The target is the SynChlorMet cassette protein ScmC from Victivallales.

Target sequence: MRREREKTGMPPPLCELSLLYREICRKLLFHDGMVFHASVVAVANRAYGFTAPSGTGKSTHAAQWRLKFDSAAVMVNDDKPLLRFVGGEFRAYGTPWCGKEGLQTPVSAPLRGIAVLERAAANRIERVSASAALPAILNQTLRPEGAEEMDRLLTLCDRLVRTVPLYRLSCLPNRAAADLAYETMRFGG

Starting binder: EKFSEFIKLISKFNGKPSKQAIAYLQQVFEILGDDFTKKELKKLAKSFTWIFENTDKSKKIFDKIP

Modelled complex:
């Protein structure tokens, strides 16, 4: 509590919110779940995740999916989805914690794929190996303080990169990028 | 039962939560089950009530947290 107040200048109830968030995230690791920094959109009950370092355009890309699919797209969460391994597969869940756009829905869907975004002059998407993706995936997690919690996080991230198709999406902020990403990611190719 | 008790607790302290707040709380309880202590349950009830009554402020907080 004291550390969060000092860093953010938040009022005392807001410090409690941050500590509660961190404690819930810690508990989720014992239930095969982690909060992951991504924008997640669901189409036809399949979730598609877009992650990137801050300022790279994950929310802008997810917005193109919403424009493409209109009412057929559900914004699962714009910044803080929960990824949980259940029944031999990952599911993405909406959470009450979101980014500045506040886009979240209390739904879940099987996680079909995750694309790591980068800006580019032309749209390209390629499947990437677990070893190539793992550093980017780890950089987008909330790191726990405990050794057991950290071990569970690392195990879960390793499972994520081995069981969920991962992509590098080099893109412009346009509809053609969403078209390319959807056609590639929906088939796992 | 424990979810019903949790909703009664929130309603007692802060009024009845919206349907959206209840849906999110139900998701958390389905995943975490009985992992909450009594102290944590009170904090959760207070915090989630505040989040859903102060949407603009809560967005700014959680946008800053990884």
């Amino acid at each position: 509590m004291r550390r969060e107040r000092e860093k953010t200048g938040m009022p005392p109830p807001l410090c409690e919110l941050s500590l509660l968030y961190r404690e819930i995230c810690r508990k989720l690791l014992f239930h095969d779940g982690m909060v992951f920094h991504a924008s997640v959109v669901a189409v036809a009950n399949r979730a598609y995740g877009f992650t990137a370092p801050s300022g790279t355009g994950k929310s802008t890309h997810a917005a193109q999916w919403r424009l493409k699919f209109d009412s057929a797209a559900v914004m699962v969460n714009d910044d803080k989805p929960l990824l949980r391994f259940v029944g031999g597969e990952f599911r993405a869940y909406g959470t009450p914690w979101c980014g500045k756009e506040g886009l979240q829905t209390p739904v879940s869907a099987p996680l079909r794929g995750i694309a790591v975004l980068e800006r580019a002059a032309a749209n390209r998407i390629e499947r990437v190996s677990a070893s190539a993706a793992l550093p980017a995936i780890l950089n987008q997690t909330l790191r726990p303080e405990g050794a057991e919690e950290m071990d569970r996080l690392l195990t879960l991230c390793d499972r994520l990169v081995r069981t969920v198709p991962l992509y590098r999406l080099s893109c412009l902020p346009n509809r053609a990028a969403a078209d390319l990403a959807y056609e590639t990611m929906r088939f796992g190719g | 039962e424990k979810f019903s008790e949790f909703i009664k607790l929130i309603s007692k302290f802060n009024g009845k939560p919206s349907k959206q707040a209840i849906a999110y709380l139900q998701q958390v309880f389905e995943i975490l089950g009985d992992d909450f202590t009594k102290k944590e349950l009170k904090k959760l009830a207070k915090s989630f009530t505040w989040i859903f009554e102060n949407t603009d402020k809560s967005k700014k907080i959680f946008d800053k947290i990884p």

All structures and outcomes below are computed, not measured: the effect of each sequence change was read from how a structure prediction model judged the interface.

### Mutant 1: L9->E/K59->R

The starting sequence was the first working design. Its L9, on helix 1, had no steady contact with the target. Its K59, on helix 4, lay against the target's G102. The first mutation swapped a greasy side chain for an acidic one, and the second kept the positive charge but changed its shape.

The modelled interface improved, and both mutations were carried forward. E9 still touched nothing on the target. R59 reached the target's K100 as well as G102, and its side chain hydrogen-bonded to the backbone of K100. That bond may account for some of the gain, but the two mutations were made together and their shares can't be separated.

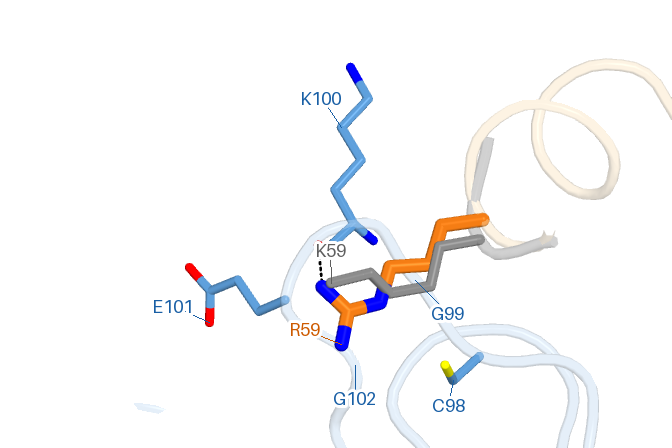
Close-up of K59->R, with the old side chain in gray, the new one in orange and the target's C98, G99, K100, E101 and G102 in blue. Here and below, any dashes link polar atoms that lie close in one sampled model; the text counts only contacts that most of the models share.

### Mutant 2: K57->L/I65->K

In the working design, the side chain of K57 on helix 4 hydrogen-bonded to the backbone of the target's G9. I65, in the loop near the binder's C-terminus, rested on the target's Y21 and K80. This mutant made the first position greasy and the second positively charged.

The modelled interface deteriorated, so the working design stayed as it was. L57 gave up the hydrogen bond and lay on the target's L14 instead. K65 lost Y21 and kept only loose contact with H37, K80 and N139. A lysine beside the target's own K80 probably suits that spot poorly, since like charges repel, though the pair doesn't show which mutation did more harm.

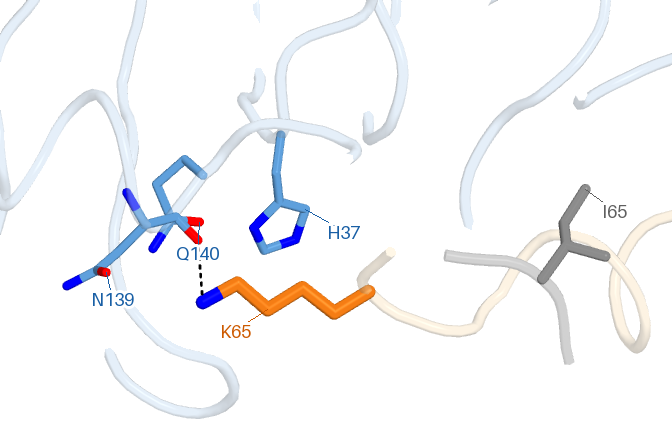
Close-up of I65->K, with the old binder laid onto the new pose and the target's H37, N139 and Q140 drawn.

### Mutant 3: R59->E

R59 touched the target's K100 and G102, and its side chain hydrogen-bonded to the backbone of K100. The mutation reversed the charge at this position and shortened the side chain.

The modelled interface deteriorated, and R59 was kept. E59 still met K100, but the hydrogen bond and the contact with G102 were gone. Opposite charges might have been expected to help here. The likelier reading is that a glutamate near K100 did not make up for the arginine's lost contacts.

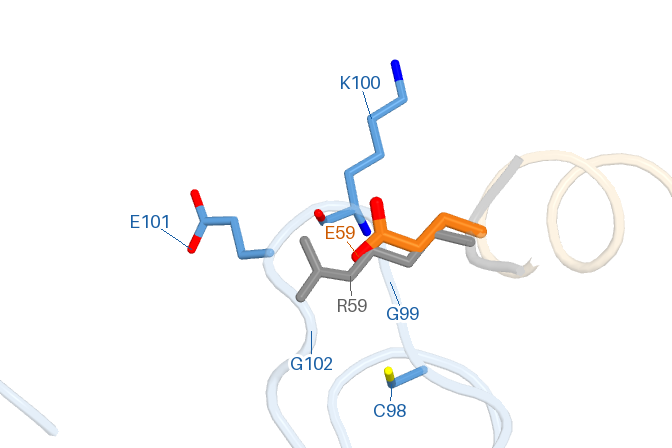
Close-up of R59->E, with the target's C98, G99, K100, E101 and G102 drawn.

### Mutant 4: W50->Y

W50, on helix 3, lay across the target's P11, P12 and L17. Tyrosine is also aromatic, but smaller and with a hydroxyl group.

The modelled interface was essentially unchanged, and the working design kept its tryptophan. Y50 met the target's P13, L14 and L17, exchanging one set of greasy neighbors for another. Elsewhere, the binder's Y24 lost a hydrogen bond to the backbone of the target's T95. This patch seems able to accept either aromatic ring.

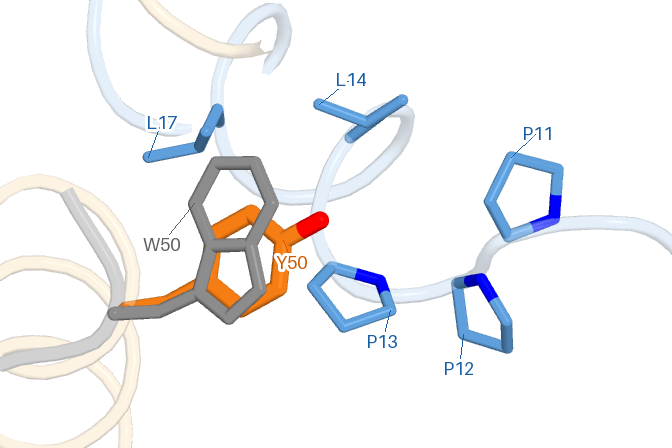
Close-up of W50->Y, with the target's P11, P12, P13, L14 and L17 drawn.

### Mutant 5: L32->G/F52->Y

L32, on helix 2, sat against the target's K27, L28 and H31. F52, on helix 3, touched the target's P96 and Q104. One mutation removed a whole side chain, while the other added a hydroxyl group to a ring.

The modelled interface deteriorated sharply, and neither mutation was kept. G32 was left with only a faint contact with H31, and Y52 met P96 and Q104 only lightly. A new salt bridge between the binder's E40 and the target's K27 did not offset the damage. The emptied space at position 32 is a plausible cause, but the pair leaves the blame unassigned.

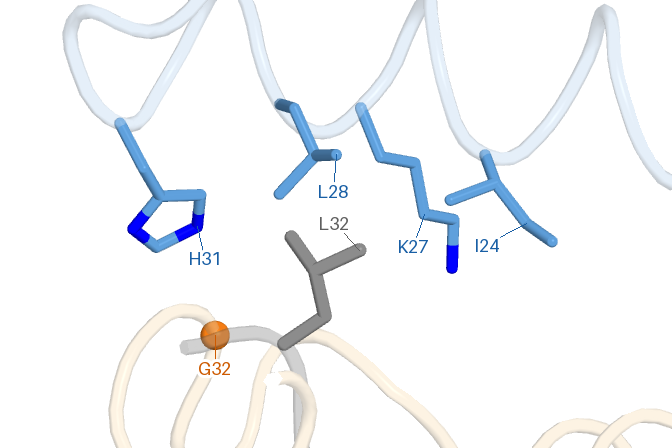
Close-up of L32->G, with the target's I24, K27, L28 and H31 drawn.

### Mutant 6: L32->I

The same leucine, still touching the target's K27, L28 and H31, was replaced by its isomer. Isoleucine is equally greasy and has the same number of atoms, but it branches closer to the backbone.

The modelled interface again deteriorated sharply, and L32 stayed. I32 touched the same three target residues, so its own contacts don't explain the size of the drop. Nearby, Y24 lost its hydrogen bond to the backbone of the target's T95, and I61 lost the target's L17. The change in side-chain shape may matter here, but that is only a guess.

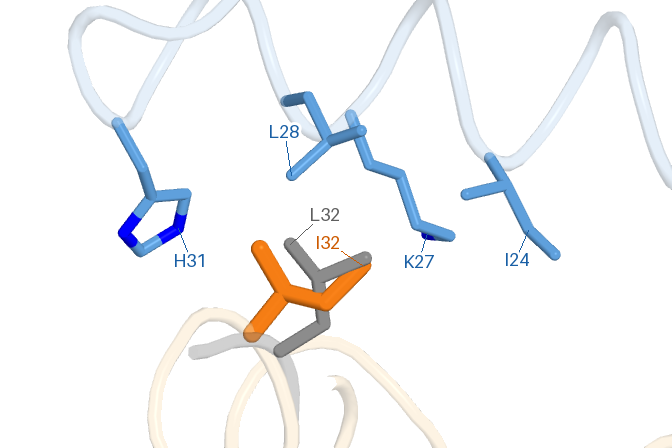
Close-up of L32->I, with the target's I24, K27, L28 and H31 drawn.

### Mutant 7: I61->F

I61, on helix 4, rested on the target's L14 and L17. Phenylalanine is larger, and equally free of polar groups.

The modelled interface improved, and F61 joined the working design. The ring kept L14 and L17 and added the target's M10 and S18. The binder's W50 moved from P11 and P12 to P13 and L14. More greasy surface against a greasy part of the target is the likely reason.

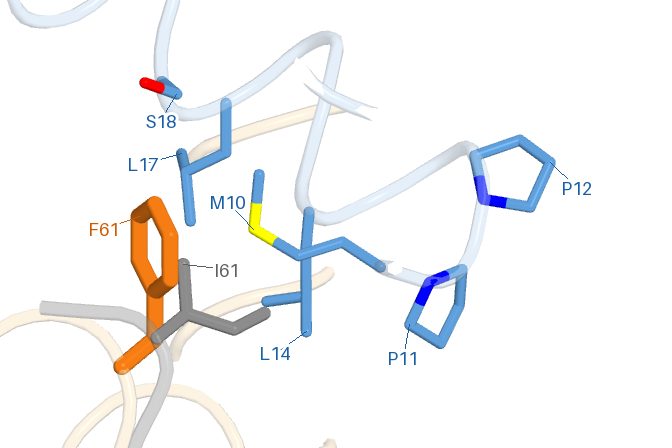
Close-up of I61->F, with the target's M10, P11, P12, L14, L17 and S18 drawn.

### Mutant 8: F61->N

The new F61, touching the target's M10, L14, L17 and S18, was replaced by asparagine, which is small and polar.

The modelled interface deteriorated, and F61 remained. N61 held on to L14 alone. The neighboring F62 lost the target's L17 and Y21, along with its backbone hydrogen bond to K80. A short polar side chain probably covers this greasy patch poorly.

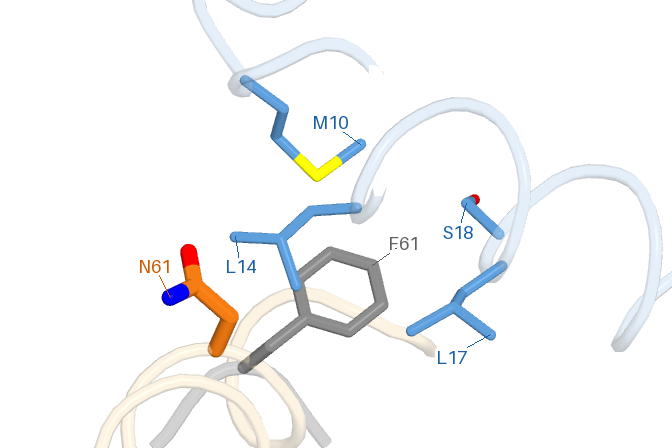
Close-up of F61->N, with the target's M10, L14, L17 and S18 drawn.

### Mutant 9: L44->I

L44, on helix 3, lay against the target's L20 and I24. This was the same exchange of isomers as at position 32, now on a different helix.

The modelled interface improved, and I44 was carried forward. It touched the same two target residues as before. The visible differences lay elsewhere: the binder's F36 now met the target's E23 and I24, and Y24 met Q104. The direct contacts don't explain the gain, though a slightly different fit between helices is possible.

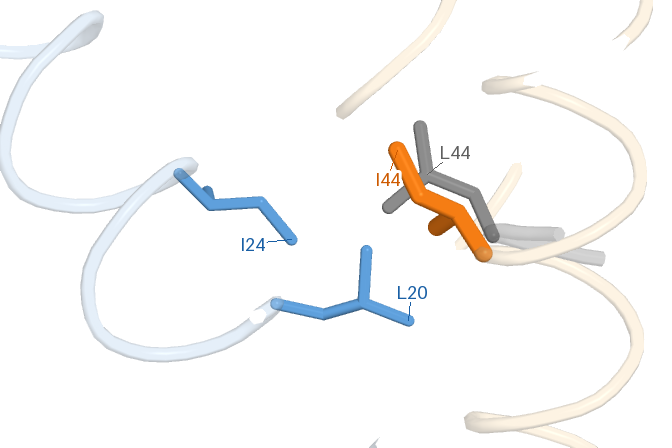
Close-up of L44->I, with the target's L20 and I24 drawn.

### Mutant 10: Y24->W/I51->L

Y24, on helix 2, touched the target's G94, T95, P96, Q104, T105 and P106, and its side chain hydrogen-bonded to the backbones of T95 and T105. I51, on helix 3, rested on the target's L17. The mutations brought in a larger aromatic and a leucine.

The modelled interface deteriorated sharply, and the working design was unchanged. W24 touched all six of the same target residues but made neither hydrogen bond, while L51 still met L17. The loss of both bonds is the clearest local difference and a likely contributor, although I51->L can't be cleared.

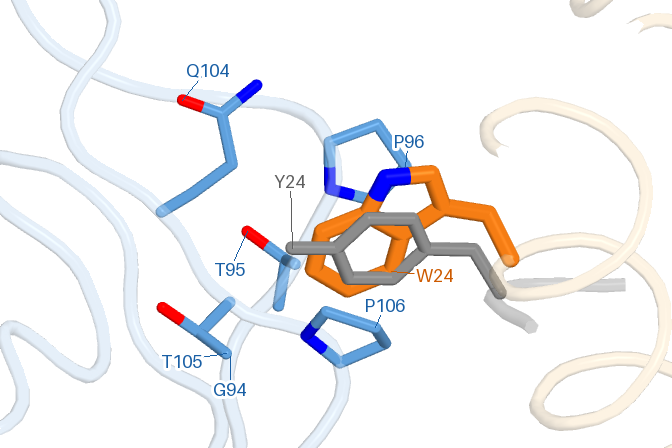
Close-up of Y24->W, with the target's G94, T95, P96, Q104, T105 and P106 drawn.

### Mutant 11: I51->F

I51, whose one contact was the target's L17, was replaced by the bulkier phenylalanine.

The modelled interface deteriorated, so I51 stayed. F51 kept L17 and added the target's P96, and the binder's Q20 and Y24 gained hydrogen bonds to Q104. Against that, F61 lost L17, and both F62 and I65 lost K80. The larger ring may have disturbed its neighbors more than it helped.

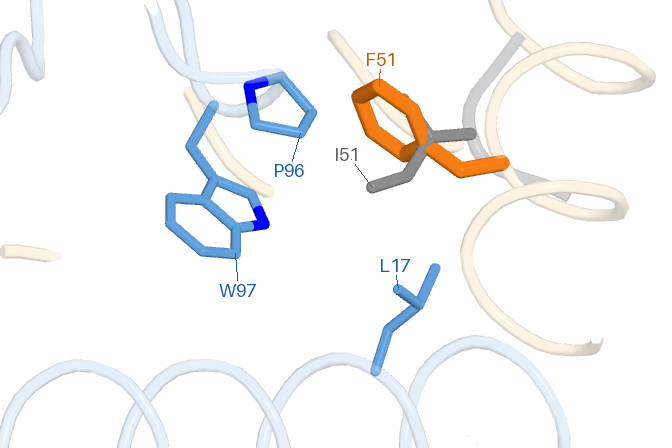
Close-up of I51->F, with the target's L17, P96 and W97 drawn.

### Mutant 12: F62->L

F62, on helix 4, touched the target's L17, Y21, K80 and W97, and its backbone hydrogen-bonded to K80. Leucine is still greasy, but smaller and without a ring.

The modelled interface deteriorated, and F62 was retained. L62 met only W97, and the backbone bond to K80 disappeared. Leucine is probably too small to span the surface the phenylalanine covered.

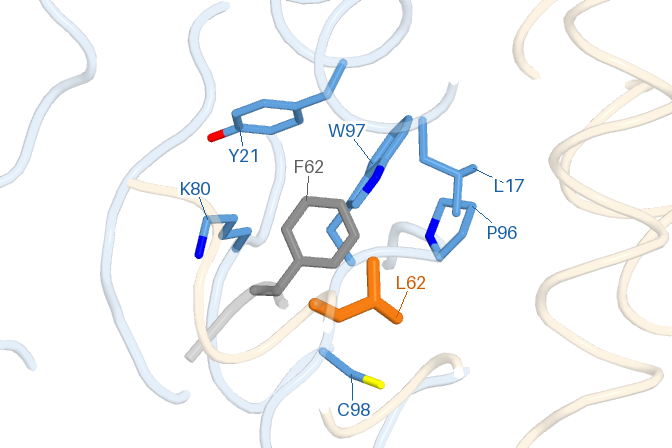
Close-up of F62->L, with the target's L17, Y21, K80, P96, W97 and C98 drawn.

### Mutant 13: F36->Q

F36, in the loop after helix 2, lay against the target's E23, I24 and K27. Glutamine replaced its ring with a flexible polar chain.

The modelled interface deteriorated sharply, and F36 stayed. The model could no longer place the binder with confidence, so no new contacts can be read. Losing a greasy aromatic anchor is the likely reason.

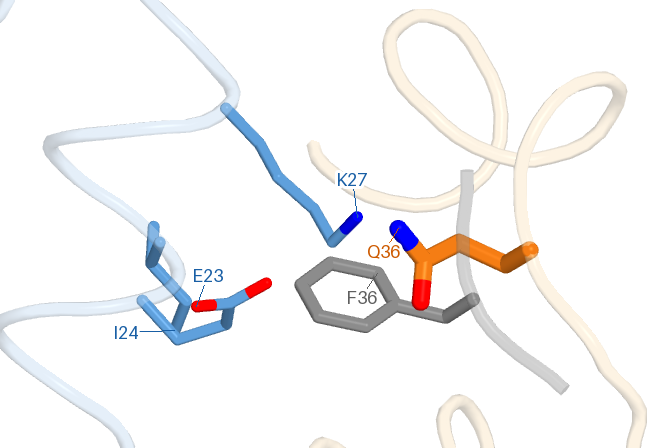
Close-up of F36->Q, with the target's E23, I24 and K27 drawn.

### Mutant 14: Y24->R/W50->Y

Y24 still had its six target neighbors and its two hydrogen bonds to the backbones of T95 and T105. W50 now touched the target's P13 and L14. This mutant put a long positive chain at position 24 and a tyrosine at position 50.

The modelled interface deteriorated sharply, and neither mutation was kept. The whole binder shifted. R24 hydrogen-bonded to N77 and to the backbone of V76 on the target, but lost Q104, T105 and P106. Y50 met P13, L14 and L17. Because W50->Y had made little difference alone, in an earlier working design, suspicion falls mainly on Y24->R.

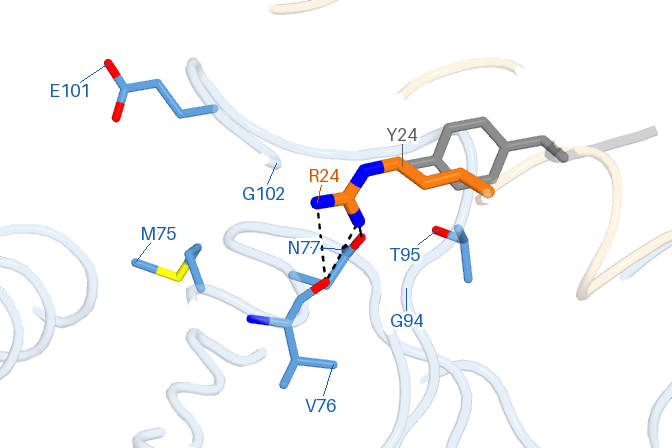
Close-up of Y24->R, with the target's M75, V76, N77, G94, T95, E101 and G102 drawn.

### Mutant 15: Q27->I

Q27, on helix 2, made only light contact with the target's Y93, G94, P106 and V107. Isoleucine exchanged its polar group for a greasy branched chain.

The modelled interface held steady, and Q27 was kept. I27 settled on P106, and the binder's I31 gained contact with the target's L28. The greasy contact gained probably offset the light ones lost.

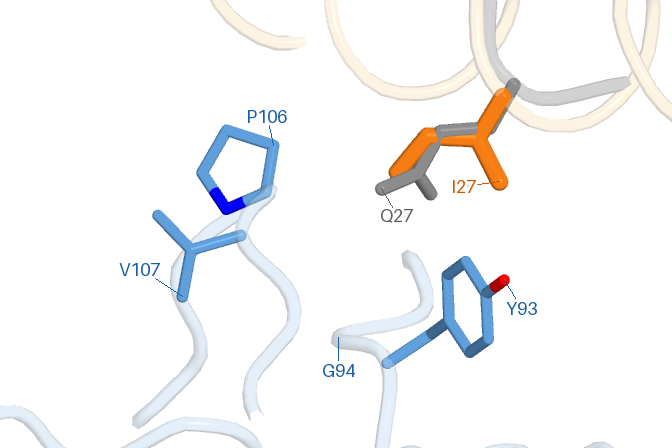
Close-up of Q27->I, with the target's Y93, G94, P106 and V107 drawn.

### The final design

The best design was the one that emerged from mutant 9, carrying L9->E, K59->R, I61->F and L44->I. Its modelled interface was far better than that of the starting binder.

Final binder: EKFSEFIKEISKFNGKPSKQAIAYLQQVFEILGDDFTKKELKKIAKSFTWIFENTDKSRKFFDKIP

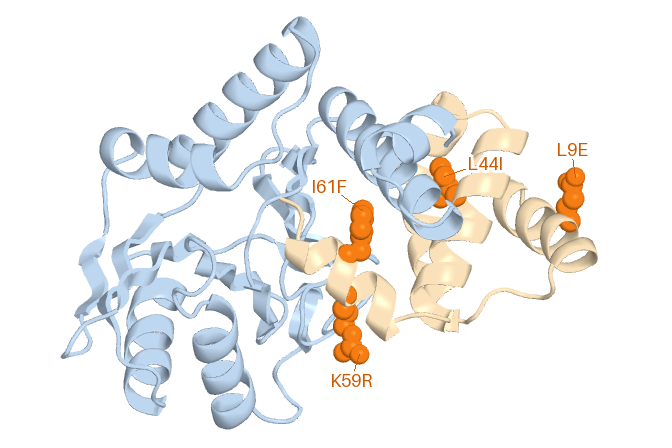
The whole final complex, with the target in pale blue, the binder in pale orange and the side chains that differ from the start shown as orange spheres.

### What this target wants from a binder

The predictions favor a greasy, largely aromatic face against the target's helices. Phenylalanine was preferred at binder positions 61 and 62, where smaller side chains did worse, and at 36, where glutamine cost the model its confident placement. Position 50 accepted tryptophan or tyrosine.

Position 24 favors tyrosine, which pairs a ring with hydrogen bonds to the target's T95 and T105. Both replacements there came with a second mutation, so some doubt remains.

Shape matters even among greasy residues. Position 32 favors leucine, position 44 isoleucine, and position 51 isoleucine over phenylalanine. Contacts alone did not explain the results at 32 and 44, so similar swaps deserve testing one position at a time.

At position 59, arginine is favored over glutamate near the target's K100; its edge over lysine was never isolated. Position 27 looks tolerant. The predictions advise against small or polar side chains at the greasy anchors and, more tentatively, against a positive charge at position 65, beside the target's K80.